# Editing a minibinder against an Hsp90 ATPase activator homologue

The starting design is a helical minibinder of 67 residues. Its target is an Activator of Hsp90 ATPase homologue 1/2-like C-terminal domain-containing protein from the Terrabacteria group.

Target sequence: MSVKIVENNIIFTREFKATAEQIFKAYTDQNLFEKWFHPQGATTEVYESDVQTGGNAFFAIRAPQGTSYTVTQYTEVIQPTLIDYNDYFADKDGNIDQKMAGMHNTIHIEDNDNGVAKLTSVAVLPDPKAAQQLLDMGVEEGMNSTFDNLETLLETL

Starting binder: MSKYTKEEKIMKLGEILKDESDELAEAVKAVEKADPKDKKKKLAELAELLEKFFNNEVFRAALFQDN

Predicted complex (target, then binder):
């Protein structure tokens, strides 16, 4: 996996032995999403999933340290290449915390000629210093842990 | 592997995110002002608040990556 910083964006790029359609399905099918979209030691439970432009999803990440609730608002979804969205902090009932700004993310998925697809994850951060501080904390290893779950899932499809 | 201790990561993440939440900003101040005997307790309270940011994949990745 590669990681780079462009202004206040942190950008992760990783290849998978899969098609873009399979990766897209892993992001958009709630049964698949629950299986991989969490760090080691956590679980994911999806309550609502409507992954399309203007749609929303509502899910929890459960860990021994605590549970977080997310409402995702999809701003643009183009199958199988683009998932553009804002994540908001929510309570257990799906009410968005209006005092907290959403975090913008973009997922790009491209097929390559040799049965490999490239996933590019772009996260918008408050400023460029935040991106570098996250790298210094080992965020690349943490993202690879989650993407390793995706790789394992894709092997079963 | 990160060379930062878990406690150092908690403080750095608190500093990054303090402008996103008044509650986080107060928790960061509480750690900075704490007597040495209370600092570990105040860091634990800050860490508990940071778990709300598990909703973001990138901050979640940073929080779970220790050692």

The binder's N-terminus and first helix lie against the target around M137. Its loop residue N55 hydrogen-bonds through the backbone to target strand residues S68 and T70, and its fourth helix meets a largely nonpolar surface that includes target F37, M103, L134 and M143.

All structures and binding effects here are computed, not measured. Each variant is compared with the template, the best design so far, and its edits are carried forward only if it becomes the new template.

## K9Y + I16Q

The predicted effect is negative. In the template, K9 hydrogen-bonds to the backbone of target M137, and I16 rests on target A130 and Q133. The variant cannot be placed reliably, but losing lysine's amine or making a packing residue polar could be responsible.

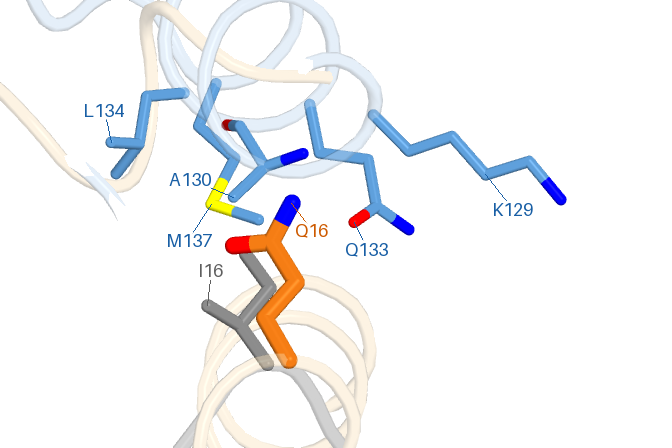
I16Q is overlaid on the template's pose near target A130 and Q133, with the old side chain gray, the new one orange and target residues blue. The close-ups each come from a single predicted structure, whose polar contacts are dashed; some don't hold up in repeat predictions, and the text doesn't count them.

## S2K + V58E

The modelled interaction gets weaker. Binder S2 touches target M137, while V58 grazes nonpolar target residues such as F12 and L134. The new arrangement is uncertain, though burying a charged glutamate in such surroundings is usually costly.

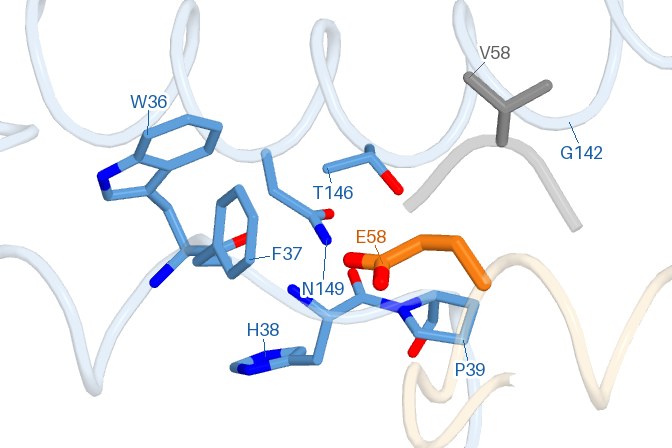
V58E is overlaid on the template's pose near target F37, P39 and T146.

## F59E + A61N

This variant is expected to be a weaker binder. Binder F59 lies against target M103, L125 and L134, and A61 against target G142 and M143. No dependable pose emerges, plausibly because a carboxylate is a poor substitute for a ring on that hydrophobic patch.

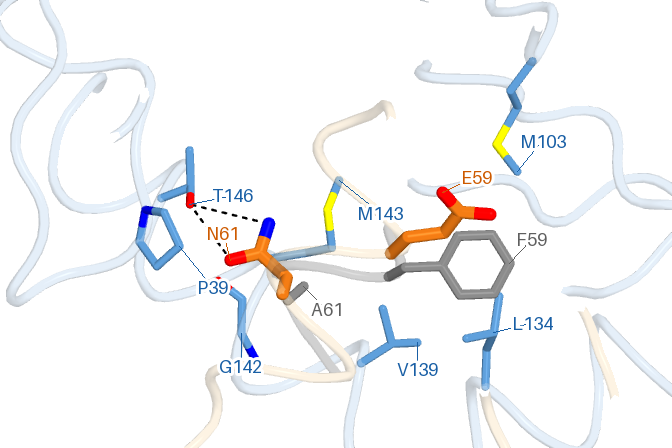
F59E and A61N appear with target M103, L134, G142 and M143.

## L13I + I16T + A61Y

Together these edits have a negative predicted effect. Binder L13 and I16 cover target M137, A130 and Q133, while A61 sits close to target G142. Tyrosine may be too bulky there, although the variant's placement is unresolved.

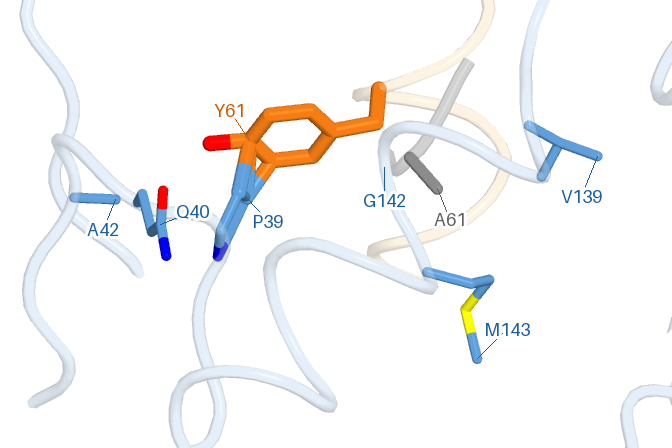
A61Y is shown beside target P39, G142 and M143.

## E51I + A61N

Predicted binding is about the same. Binder I51 packs against target Q65 and G66, where glutamate made little contact. N61 keeps alanine's partners and adds a hydrogen bond to target T146. Asparagine apparently fits, but the extra contacts bring no net gain, and the template stays.

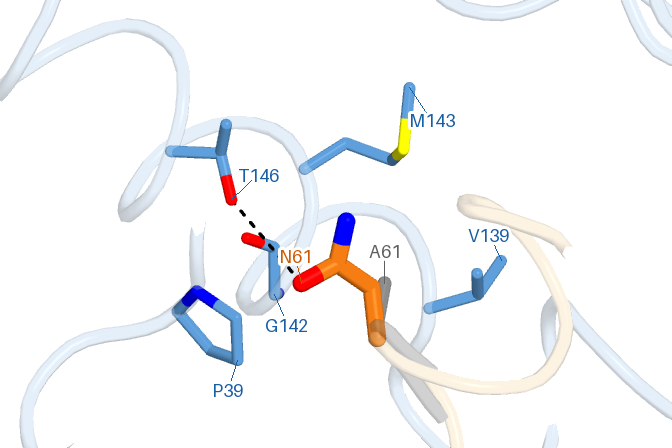
A61N is shown with target G142, M143 and T146.

## K9L + N55Y

A weaker binder is expected. Leucine cannot make the side-chain hydrogen bond from binder K9 to target M137, and tyrosine replaces an asparagine nestled against target T70 and F89. Without a trustworthy pose, neither edit can be singled out.

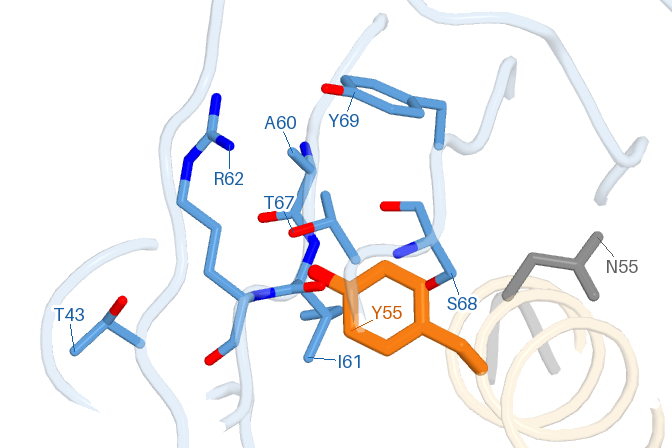
N55Y is overlaid on the template's pose near target I61, S68 and Y69.

## A61I + F64Q

The modelled interaction weakens. Branched isoleucine may crowd target G142, and glutamine removes the ring that lay on target P39, A63 and Q65. Both explanations rest on the template, since the new contacts are uncertain.

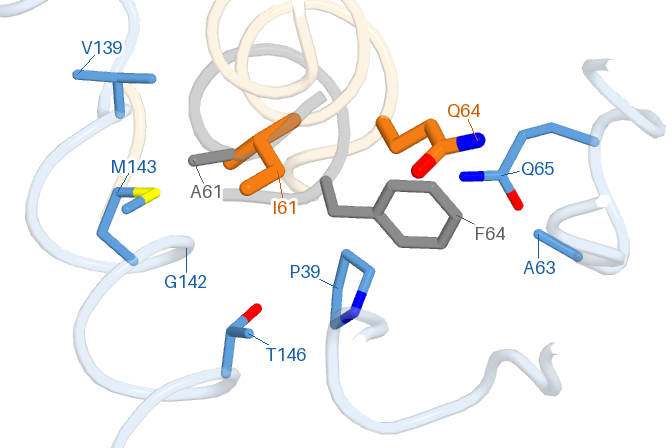
A61I and F64Q appear with target P39, A63, Q65 and G142.

## Y4R + F59L

The predicted effect is negative. Binder Y4 leans on target D136 and M137, and F59 on the patch around target M103. Leucine remains hydrophobic but may fill that space less well, though no reliable pose confirms this.

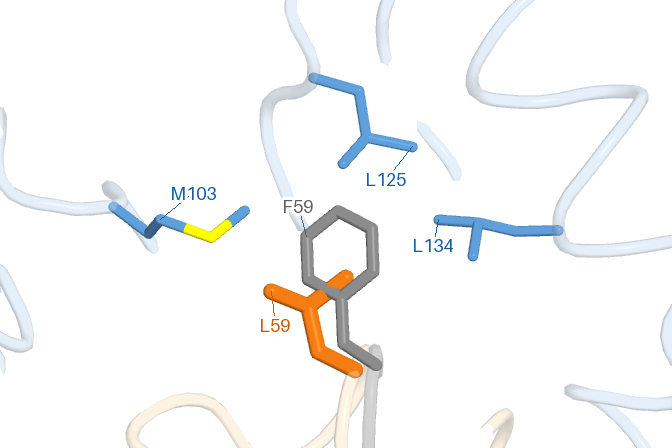
F59L is shown against target M103, L125 and L134.

## K9Y + E51Y + F64H

This combination is expected to bind more weakly. It removes the lysine bonded to target M137, adds bulk near target Q65 and puts a more polar ring by target P39. Where the variant sits is unclear, so the cause stays open.

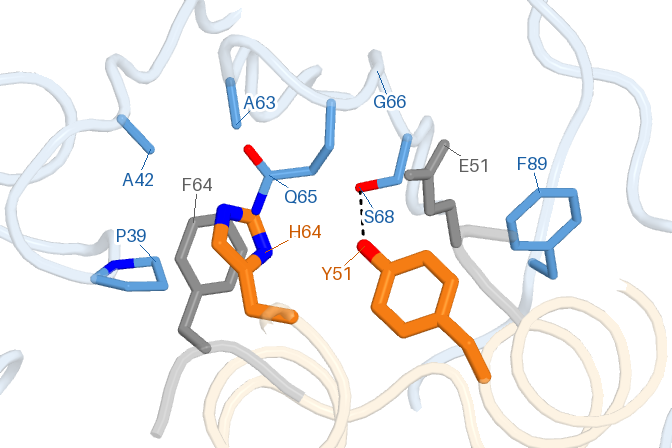
F64H and E51Y appear with target P39, A63, Q65 and S68.

## F54S + N55F

The modelled interaction gets much stronger. Binder F54 hardly engaged the target, whereas S54 makes a backbone hydrogen bond to target S68. F55 keeps the backbone bond to target T70 and spreads across target D87, Y88, F89, G102 and M103. Next door, binder N56 gains hydrogen bonds to target D87 and N105.

The loop seems to seat better, with an aromatic ring now where it can bury surface. That apparently outweighs losses elsewhere, including the bond from binder K9 to target M137. The edits share the credit, and this variant becomes the template.

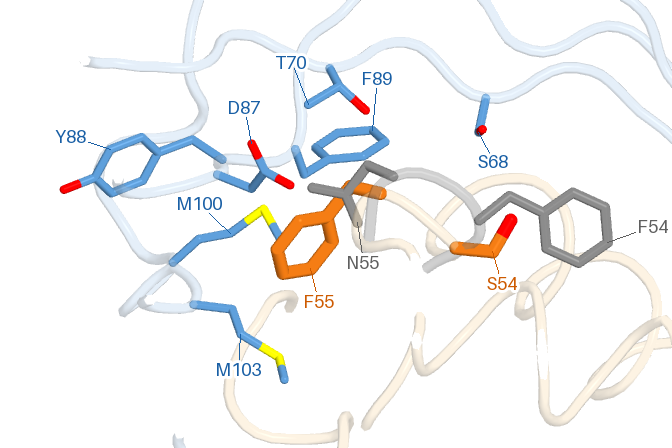
F54S and N55F appear with target S68, T70, D87, F89 and M103.

## Y4I + R60Y

The predicted effect is negative. Binder I4 keeps target D136 but loses M137, while Y60 touches target P39 and I61 as arginine did. Reduced cover of the methionine, or the lost positive charge, may matter.

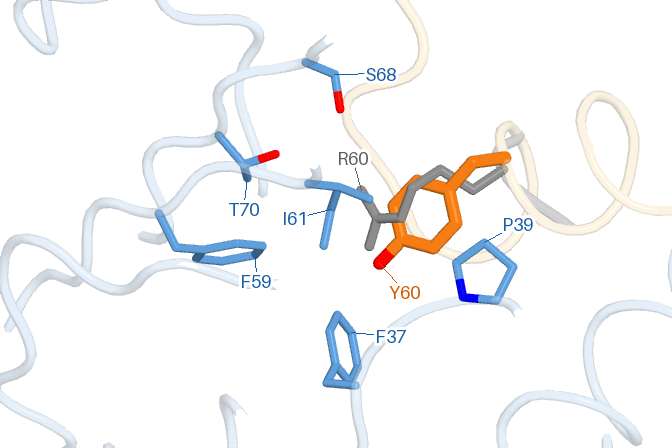
R60Y is shown near target F37, P39 and I61.

## F55S + A62V

The modelled interaction gets weaker. Binder S55 retains the backbone bond to target T70 but no longer reaches D87, G102 or M103. V62 adds contact with target V139, which seemingly cannot make up for the missing ring.

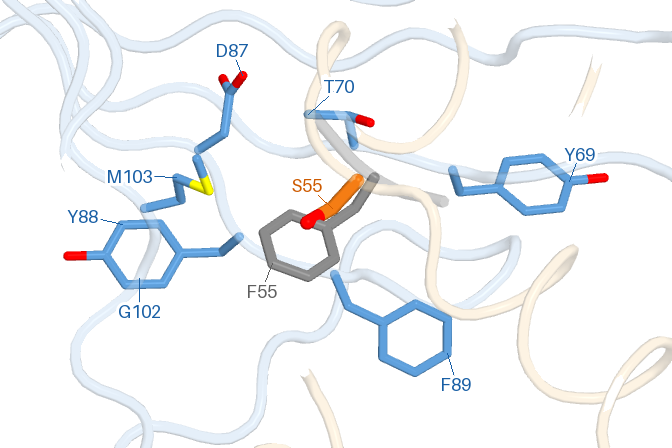
F55S is shown with target T70, D87, F89 and M103.

## E20Q + E57Q + V58P

A far weaker binder is expected. Binder Q20 loses glutamate's hydrogen bond to the target A101 backbone, Q57 keeps the same partners, and P58 trades target F12 and M103 for A123. Proline lacks a backbone NH and may distort this end of the fourth helix, which would fit the loss of the nearby bond from binder S54 to target S68.

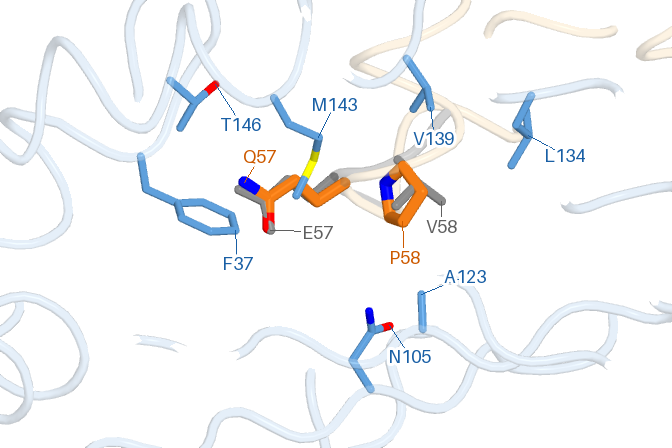
V58P and E57Q appear with target F37, A123 and M143.

## K12Y + D19E

The predicted effect is neutral. Binder Y12 settles on target Q133, which lysine only brushed, and E19 just reaches target M100, where aspartate had no steady partner. These peripheral contacts seem to add little, and neither edit is kept.

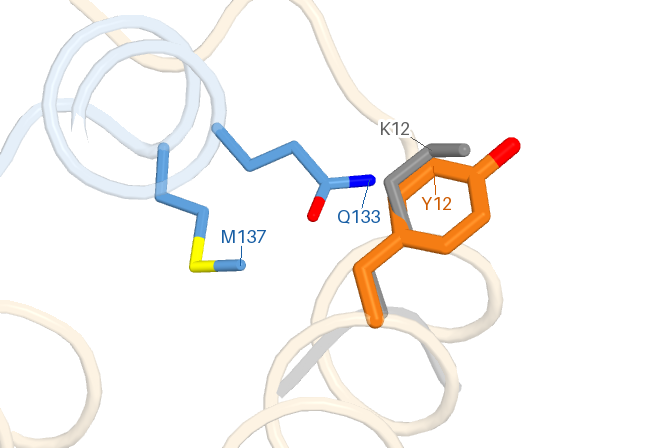
K12Y is shown beside target Q133 and M137.

## E20Q + F55S

The predicted effect is strongly negative. Binder S55 again gives up target D87, G102 and M103. Q20 shifts from target A101 to F89, G102 and M103, and both new residues hydrogen-bond to the target backbone. Those polar contacts appear to be a poor exchange for aromatic packing.

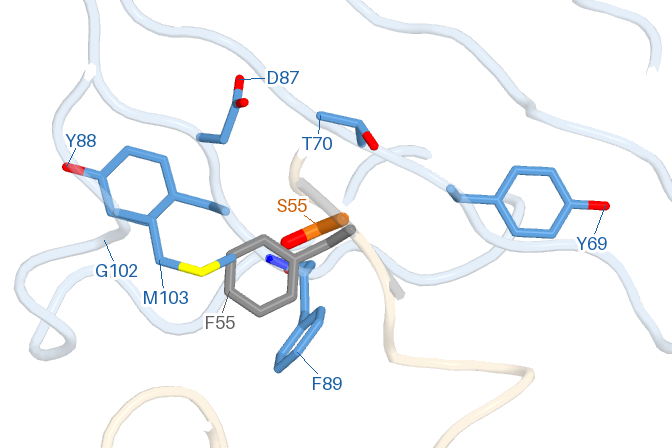
F55S appears among target T70, Y88, F89 and G102.

## E51R + E57L + Q65F

The modelled interaction gets much weaker. In the template, E51 touches target Q65, E57 lies on target F37 and M143, and the binder's own Q65 hydrogen-bonds to the target G138 backbone. Phenylalanine cannot make that bond, and position 57 may need a polar tip, but the variant has no convincing placement to check.

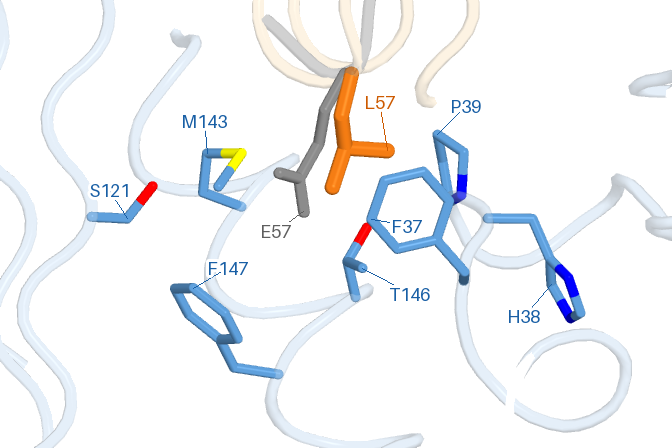
E57L is shown with target F37, M143 and T146.

## K12I + E51I + E57Q

This variant is expected to be a stronger binder. I12 packs against target Q133 and M137, which lysine only skimmed, and I51 extends from target Q65 to G66. Q57 stays on target F37 and M143, while binder F59 regains target L125.

Each edit removes a charge at the interface, which may make burial cheaper. None is tested alone, and E51I and E57Q both appeared earlier in variants that brought no gain. This becomes the template.

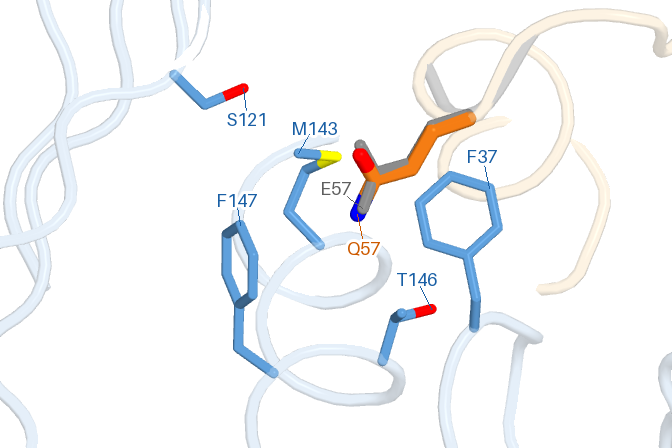
E57Q is shown with target F37, S121 and M143.

## F55M + Q57R

Predicted binding weakens. Binder M55 loses the ring's contacts with target G102 and M103. R57 keeps glutamine's partners and adds hydrogen bonds to target Y85, N105 and S121, but these may not repay the lost packing and the cost of burying a charge.

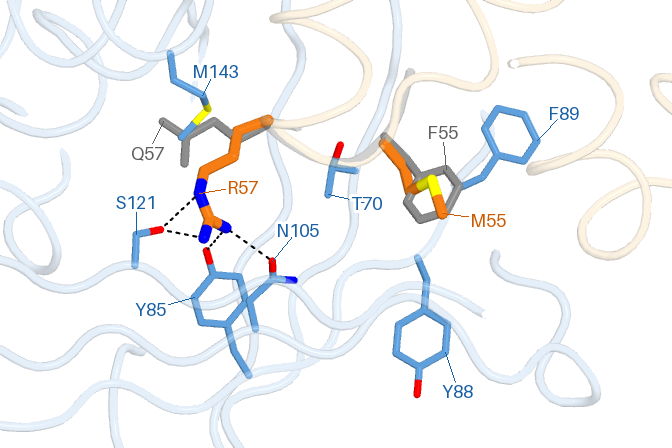
F55M and Q57R appear with target Y85, F89, N105 and S121.

## F53H + F59Y + Q65W

The modelled interaction is essentially unchanged. Binder H53 still meets target F89, and Y59 still meets target M103 and L125, suggesting that other rings can serve. W65 loses the hydrogen bond to target G138 and finds no lasting partner. The template stays.

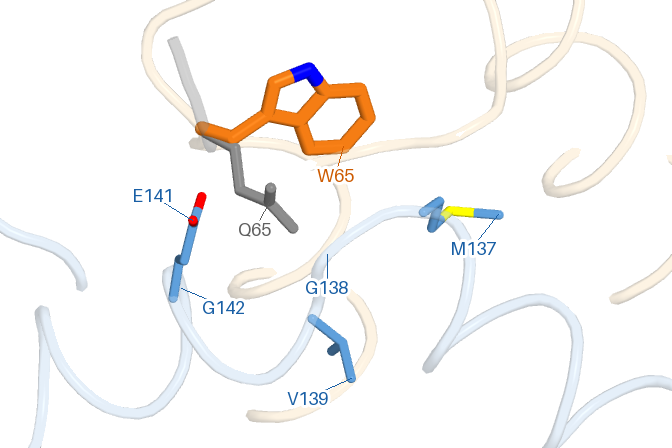
Q65W is shown near target M137, G138 and E141.

## The final design and what the target wants

The best design carries K12I + E51I + F54S + N55F + E57Q. It is expected to be a much stronger binder than the starting design, and its interface is modelled with confidence.

Final binder: MSKYTKEEKIMILGEILKDESDELAEAVKAVEKADPKDKKKKLAELAELLIKFSFNQVFRAALFQDN

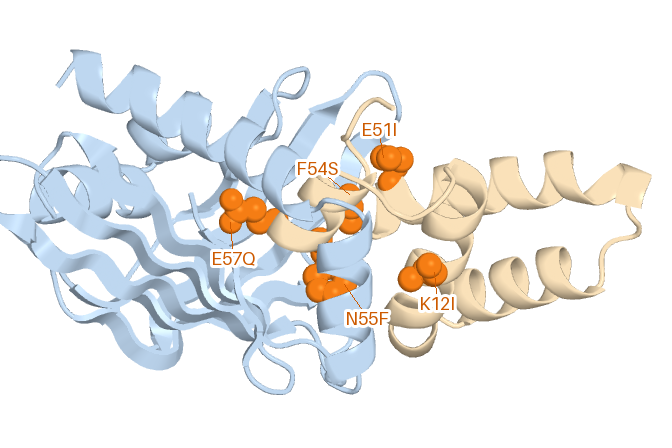
The final complex shows the target in pale blue and the binder in pale orange, with side chains that differ from the start as orange spheres.

The predictions favor an interface centred on binder positions 54 to 56: serine at 54, backbone hydrogen bonds to target S68 and T70, phenylalanine at 55 reaching target G102 and M103, and asparagine at 56 bonding to target D87 and N105. Around this loop, they favor neutral, polar glutamine at 57, nonpolar valine at 58, an aromatic ring at 59, a small residue at 61 and phenylalanine at 64. Further out, the preferred design covers target M137 with Y4, K9, I12 and L13, places I51 against target Q65 and G66, and keeps E20 bonded to the target backbone.

Because edits always come in groups, advice on any one position is an inference. With that caution, the predictions argue against serine or methionine at 55, charge or proline at 58, loss of the ring at 59 and bulk at 61. Even tyrosine is not a proven substitute at 55, and extra hydrogen bonds do not reliably replace lost nonpolar packing.